Scientist: What is the target, and where does the binder sit?

Colleague: It is a peptidase M15C domain-containing protein from Mucilaginibacter. The site is mostly loops, with some strand and helix, and mixes aromatic and other nonpolar side chains with polar and charged ones. All structures and effects on binding here come from computed predictions, not laboratory measurements.

Scientist: The target sequence is MNTPNGYQEINALFGNPANPDGSENKAWVHAHIQLVKPPAGWKLYYQGDSGSLTPYPGLQMHVLLAPVFTTVMNEIWAYVAGQLKNPGDDDVRAWLHQYRLDITAGCFNFRPSSGDHTKLSLHSYGIAIDWDPLHNPHKKPLTKTLPDWWYAIWQKHGFSDGRHFKTPDPMHVQFATGA

The starting design, a 67-residue minibinder, is QRSRRNRANFFRLADFLLSEGVDEASAREIVRSRMRRNNDDDDDDEEEDEREIQRLMDEAKAALRAR

The predicted pose of the binder on its target:
């Protein structure tokens, strides 16, 4: 599956989540969005405004994205395991947790793009994922990011990230360019 | 107005969280955070948002019981 560039190619590959009037196409959502559990070993968390962490059961995601998401998550796990001496799963989870690599704000979210309200956020397609927004804020200037090796694993598998957006969005990875 | 257009999105999230066994207080925090991320309007009414969250939780709990 090749990474689409721009909304015409995105719609051709993933379908269009919006009706002609701009509302959510519920039939499209039912057909294309599925719950994706993280791969074995992973535990994901959502961090609320209070700072509390809630176990996050899985991501609602486009059906076509699930295999590549799983591949990326397994490669991140393997990278972290490689940083450790003879790790068990608890050791890898503790490292991921220490570096806040296990905090997500979700995937599917039907809404306009914050940068251009005439266009859909790629979260509307279930092809974009936000990671640790508290420490990787969507704002100018770009000040805090996740590690470079983490982005490199996503990019290896056809994702791009929001560090280069007009308003930088370092939490954001997406399976598209030009949007 | 915008939060009304996005109501199905917030209900889907609430229903998902409760059905997966997330406790109500945690689910409310997650829905609240999603509502704030979807709103780019500085004129947000926090009290109205909390009432909407309560209605969403009540509806999601009722839907879960009906299943």

How do they meet?

Colleague: The binder's first helix lays Phe16 against the target's Leu35, Pro57 and Gly58, while Arg12 and Glu20 form salt bridges with the target's Glu24 and Lys37. Its second helix sets Ile30 against the target's Tyr46, Thr54 and Tyr56. Each step is compared with the baseline, the best design so far.

Scientist: The first step is S26G, in the second helix. How does it fare?

Colleague: It ranks far better and becomes the baseline. Ser26 hydrogen-bonds to the target's Thr54 and rests against it, whereas glycine only grazes it. Elsewhere, the binder's Glu29 gains contact with the target's Tyr46, and Arg34 gains a hydrogen bond to the target's Tyr56. Removing the side chain may let the helix settle more favorably.

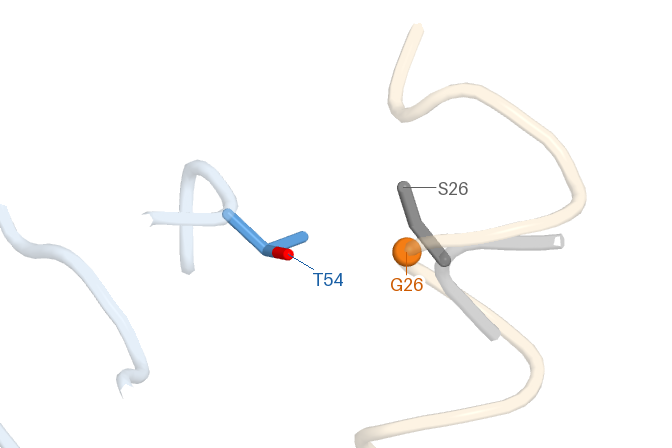
S26G beside the target's Thr54, with the old side chain in gray, the new residue in orange and the target in blue. Dashes in these pictures mark polar contacts in a single prediction; some don't hold up in repeat predictions, and the text doesn't count them.

Scientist: What about L13S with L17I, in the first helix?

Colleague: The pair ranks far worse and is dropped. Both leucines touch the target only lightly. Ser13 makes a hydrogen bond to the target's Gln60, and Ile17 leans on its Pro57, but the binder's Glu29 loses its bond to the target's Ser50, and Arg34 its contact with the target's Asn109. The leucines may help position the helices, though neither edit can be blamed alone.

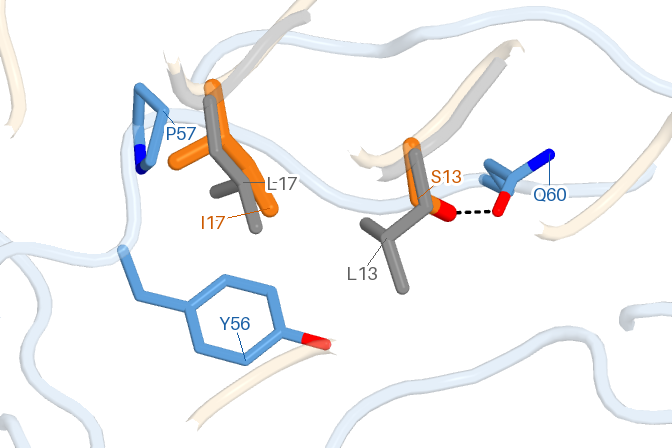
L17I and L13S near the target's Tyr56, Pro57 and Gln60.

Scientist: And R34E, reversing a charge in the second helix?

Colleague: It ranks about the same, so arginine stays. Arg34 hydrogen-bonds to the target's Tyr56 and Phe108 backbone, and lies against Asn109. Glutamate bonds to the target's Tyr46 and Asn109 instead, apparently an even trade.

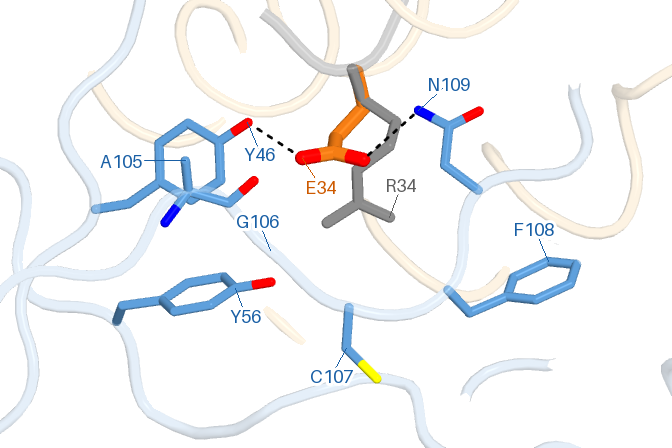
R34E among the target's Tyr46, Tyr56, Phe108 and Asn109.

Scientist: What does F16R do in the first helix?

Colleague: That edit ranks far worse and is discarded. Phe16 covers the target's Leu35, Pro57 and Gly58, while the arginine variant has no reliably predicted placement. A charged group probably suits this nonpolar patch poorly.

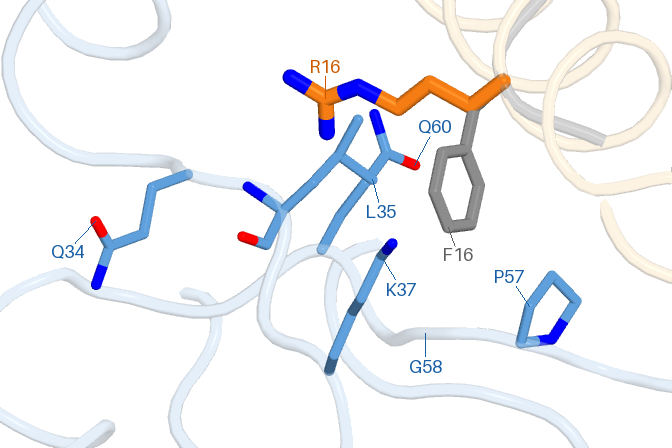
F16R laid onto the earlier design's pose, near the target's Leu35, Pro57 and Gly58.

Scientist: How about L17V by itself?

Colleague: Valine ranks worse, so leucine remains. Leu17 brushes the target's Tyr56 and Pro57, and valine sits more firmly on Pro57, so the contacts don't explain the drop. Valine's branching near the backbone may suit the helix less well.

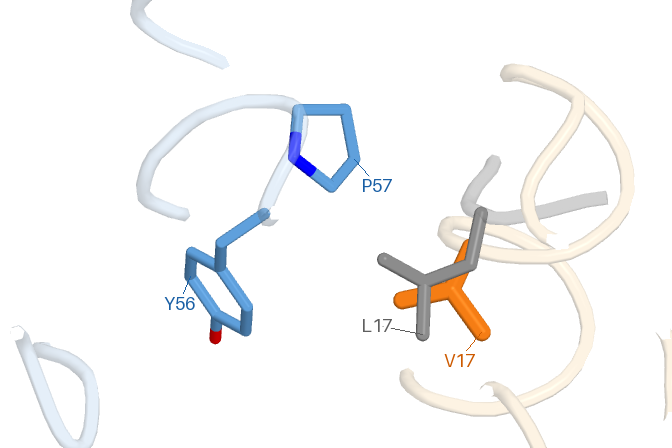
L17V beside the target's Tyr56 and Pro57.

Scientist: Where does S33D, in the second helix, land?

Colleague: It ranks better, and the baseline now carries it along with S26G. Serine and aspartate both lie against the target's Tyr46 and hydrogen-bond to it. A carboxylate can be a stronger acceptor for the tyrosine hydroxyl, but the contacts themselves reveal no reason for the gain.

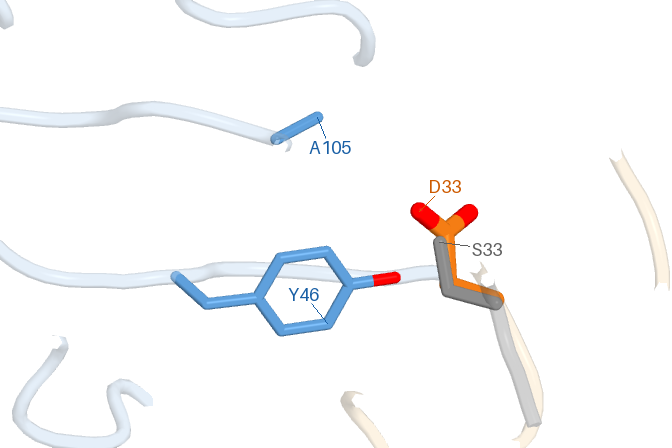
S33D near the target's Tyr46 and Ala105.

Scientist: And D40E, in the loop after that helix?

Colleague: The ranking hardly moves, and the edit is left out. Asp40 skims the target's His117, and the longer glutamate also reaches its Pro112 and Ser114. Such glancing contacts seem to add little.

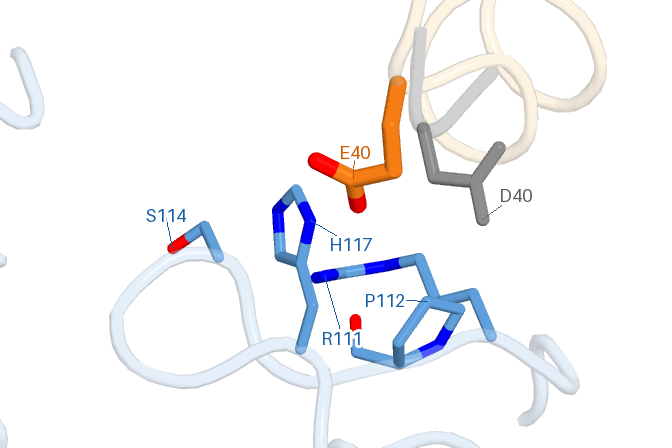
D40E near the target's Pro112, Ser114 and His117.

Scientist: What comes of R55Q, in the third helix?

Colleague: It ranks level with the baseline and is not kept. Neither side chain stays in contact with the target, which probably explains the indifference.

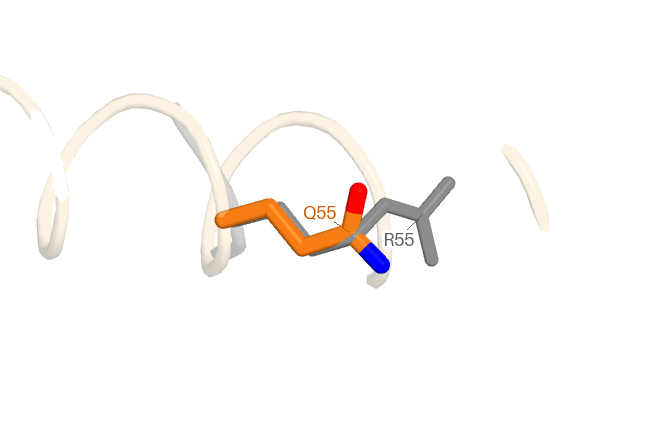
R55Q, with no target residue close enough to draw.

Scientist: What about N6S, early in the first helix?

Colleague: The rank is essentially unchanged, so asparagine stays. Asn6 hydrogen-bonds to the backbone of the target's Phe110, while serine merely brushes its Glu24. That bond appears dispensable.

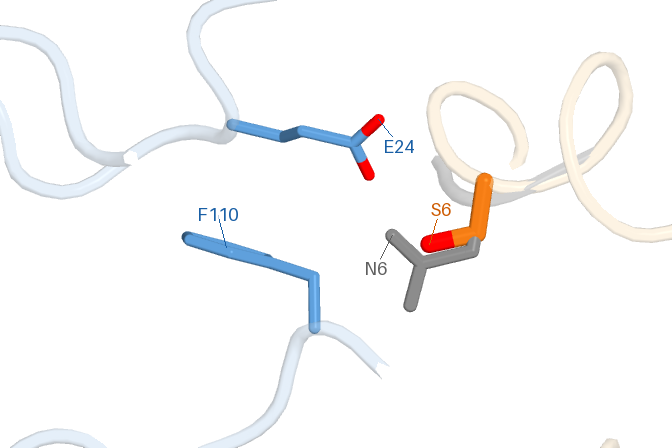
N6S near the target's Glu24 and Phe110.

Scientist: How do F16E and I30L do together?

Colleague: They rank far worse, and neither is kept. Leu30 meets the same target residues as isoleucine: Tyr46, Thr54 and Tyr56. Glu16 still touches the target's Leu35 and bonds to its Gln60, but gives up Pro57 and Gly58. Charge on that nonpolar patch is a plausible cause, as with arginine, although I30L may contribute.

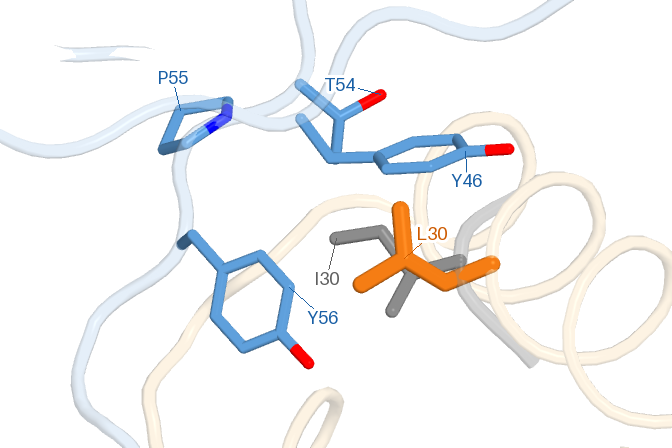
I30L against the target's Tyr46, Thr54 and Tyr56.

Scientist: And F16W with I30E?

Colleague: This combination ranks far worse, leaving the baseline as it is. Phe16 and Ile30 each cover a largely nonpolar surface, and with both replaced the binder's placement is too uncertain to read contacts. Tryptophan may be too bulky, glutamate too polar, or both.

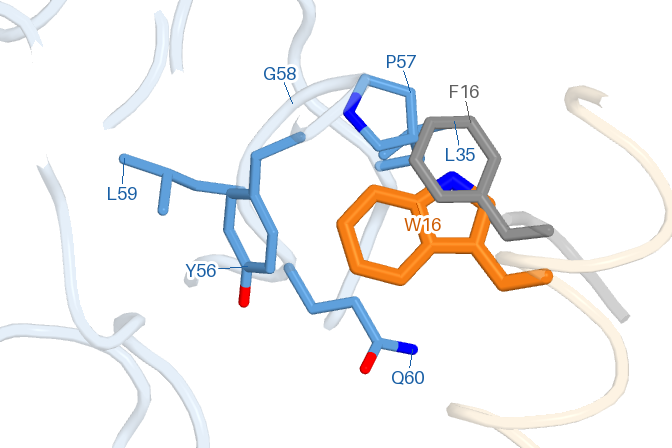
F16W near the target's Leu35, Pro57, Gly58 and Gln60.

Scientist: What happens with N9Q and F16I, both in the first helix?

Colleague: Together they rank better, and both join the baseline. Asn9 bonds to the target's Glu24 and touches Phe108, whereas the longer Gln9 lies against the target's Phe110 and bonds to its backbone. Ile16 stays on the target's Leu35, exchanging Pro57 and Gly58 for Gln60. The binder's Glu20 gains contact with that same Leu35 and Arg34 bonds to the target's Ala105 backbone, while Glu29 leaves the target's Tyr46. The credit can't be divided, but position 16 evidently need not be aromatic.

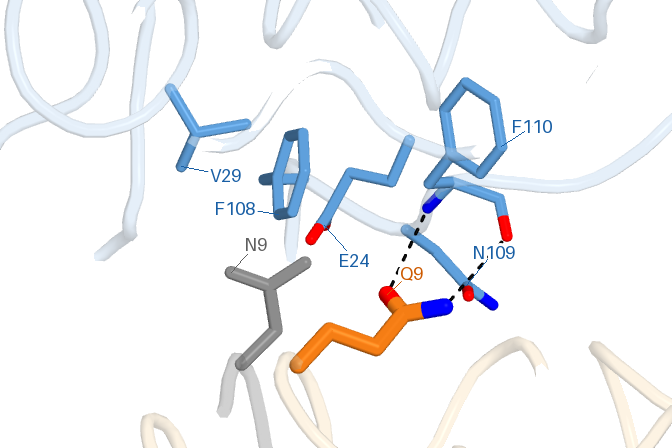
N9Q near the target's Glu24, Phe108 and Phe110.

Scientist: How does L17E compare with that baseline?

Colleague: It ranks worse and is set aside. Both side chains rest on the target's Pro57, but the binder's Arg34 loses its bond to the target's Ala105 backbone. Given the valine result too, leucine's shape and nonpolar character may both matter.

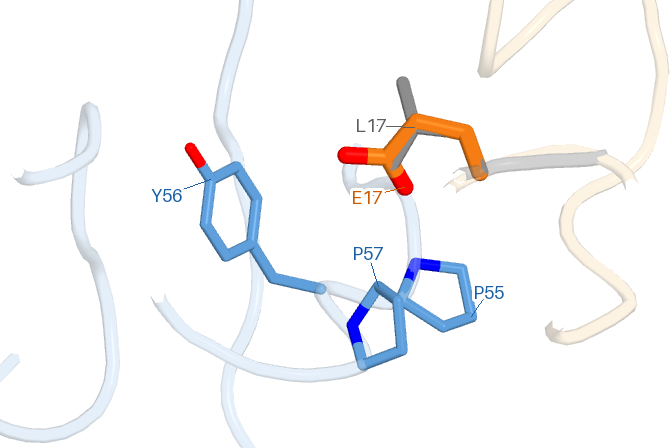
L17E beside the target's Pro55, Tyr56 and Pro57.

Scientist: And R34Q?

Colleague: Glutamine ranks about even with arginine, which is retained. It keeps the bond to the target's Ala105 backbone and trades those to Tyr56 and Phe108 for Tyr46 and Asn109. Added contacts from the binder's Leu17 and Asp33 bring no clear gain. Position 34 seems to accept long polar side chains whatever their charge.

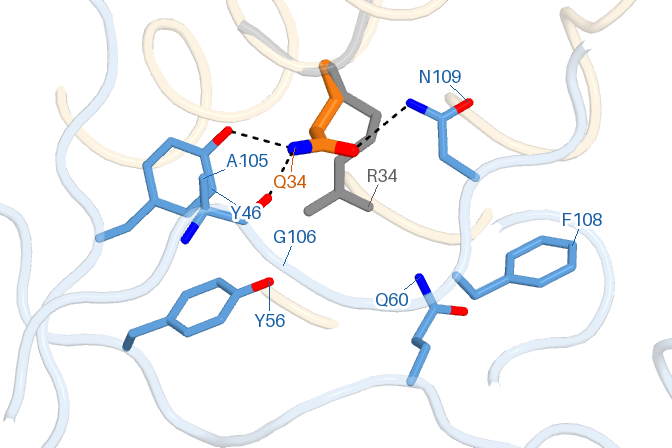
R34Q among the target's Tyr46, Tyr56, Ala105, Phe108 and Asn109.

Scientist: What about L64V, in the third helix?

Colleague: It ranks no differently to speak of, and leucine stays. Neither residue has a lasting contact with the target.

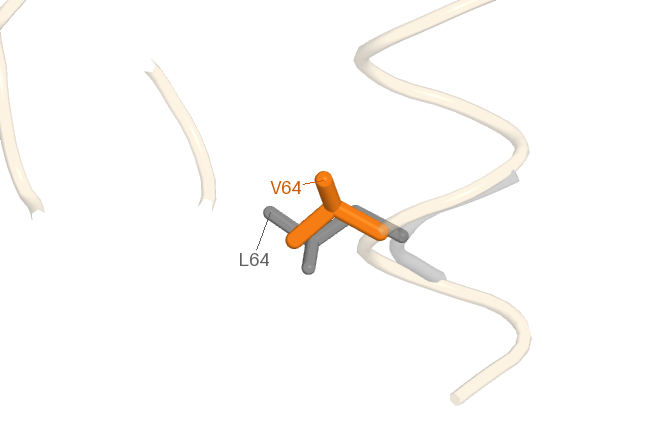
L64V, with no target residue near enough to show.

Scientist: Which design comes out best overall?

Colleague: The one carrying S26G, S33D, N9Q and F16I. It ranks far better than the start, and its interface is predicted with confidence. Its sequence is QRSRRNRAQFFRLADILLSEGVDEAGAREIVRDRMRRNNDDDDDDEEEDEREIQRLMDEAKAALRAR

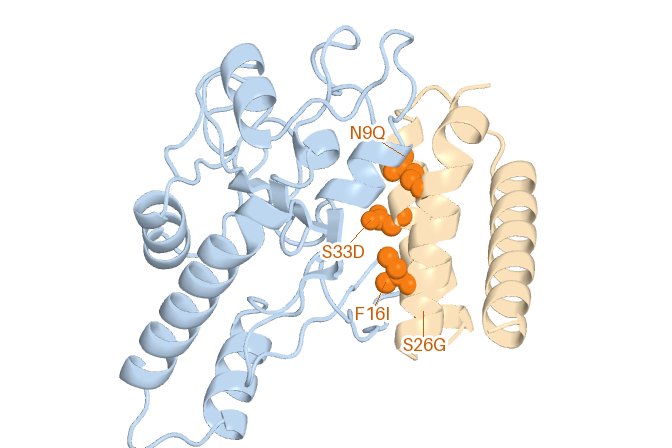
The whole final complex, with the target in pale blue, the binder in pale orange and the side chains that differ from the start as orange spheres.

Scientist: So what does this target want from a binder?

Colleague: The predictions favor nonpolar contacts in the first two helices: Ile16 against the target's Leu35 and Gln60, Leu17 against its Pro57, and Ile30 against its Tyr46, Thr54 and Tyr56, though position 30 never changes alone. They favor glycine over serine at 26, facing the target's Thr54, and aspartate over serine at 33, by its Tyr46. Gln9, reaching the target's Phe110, is favored in combination with Ile16.

Around these, the binder's Arg12, Glu20 and Arg37 form modelled salt bridges with the target's Glu24, Lys37 and Asp130. Position 34 takes arginine, glutamate or glutamine about equally, and the edits at 6, 40, 55 and 64 matter little. The predictions argue against charge at 16, valine or glutamate at 17, and the pairings of L13S with L17I and F16W with I30E.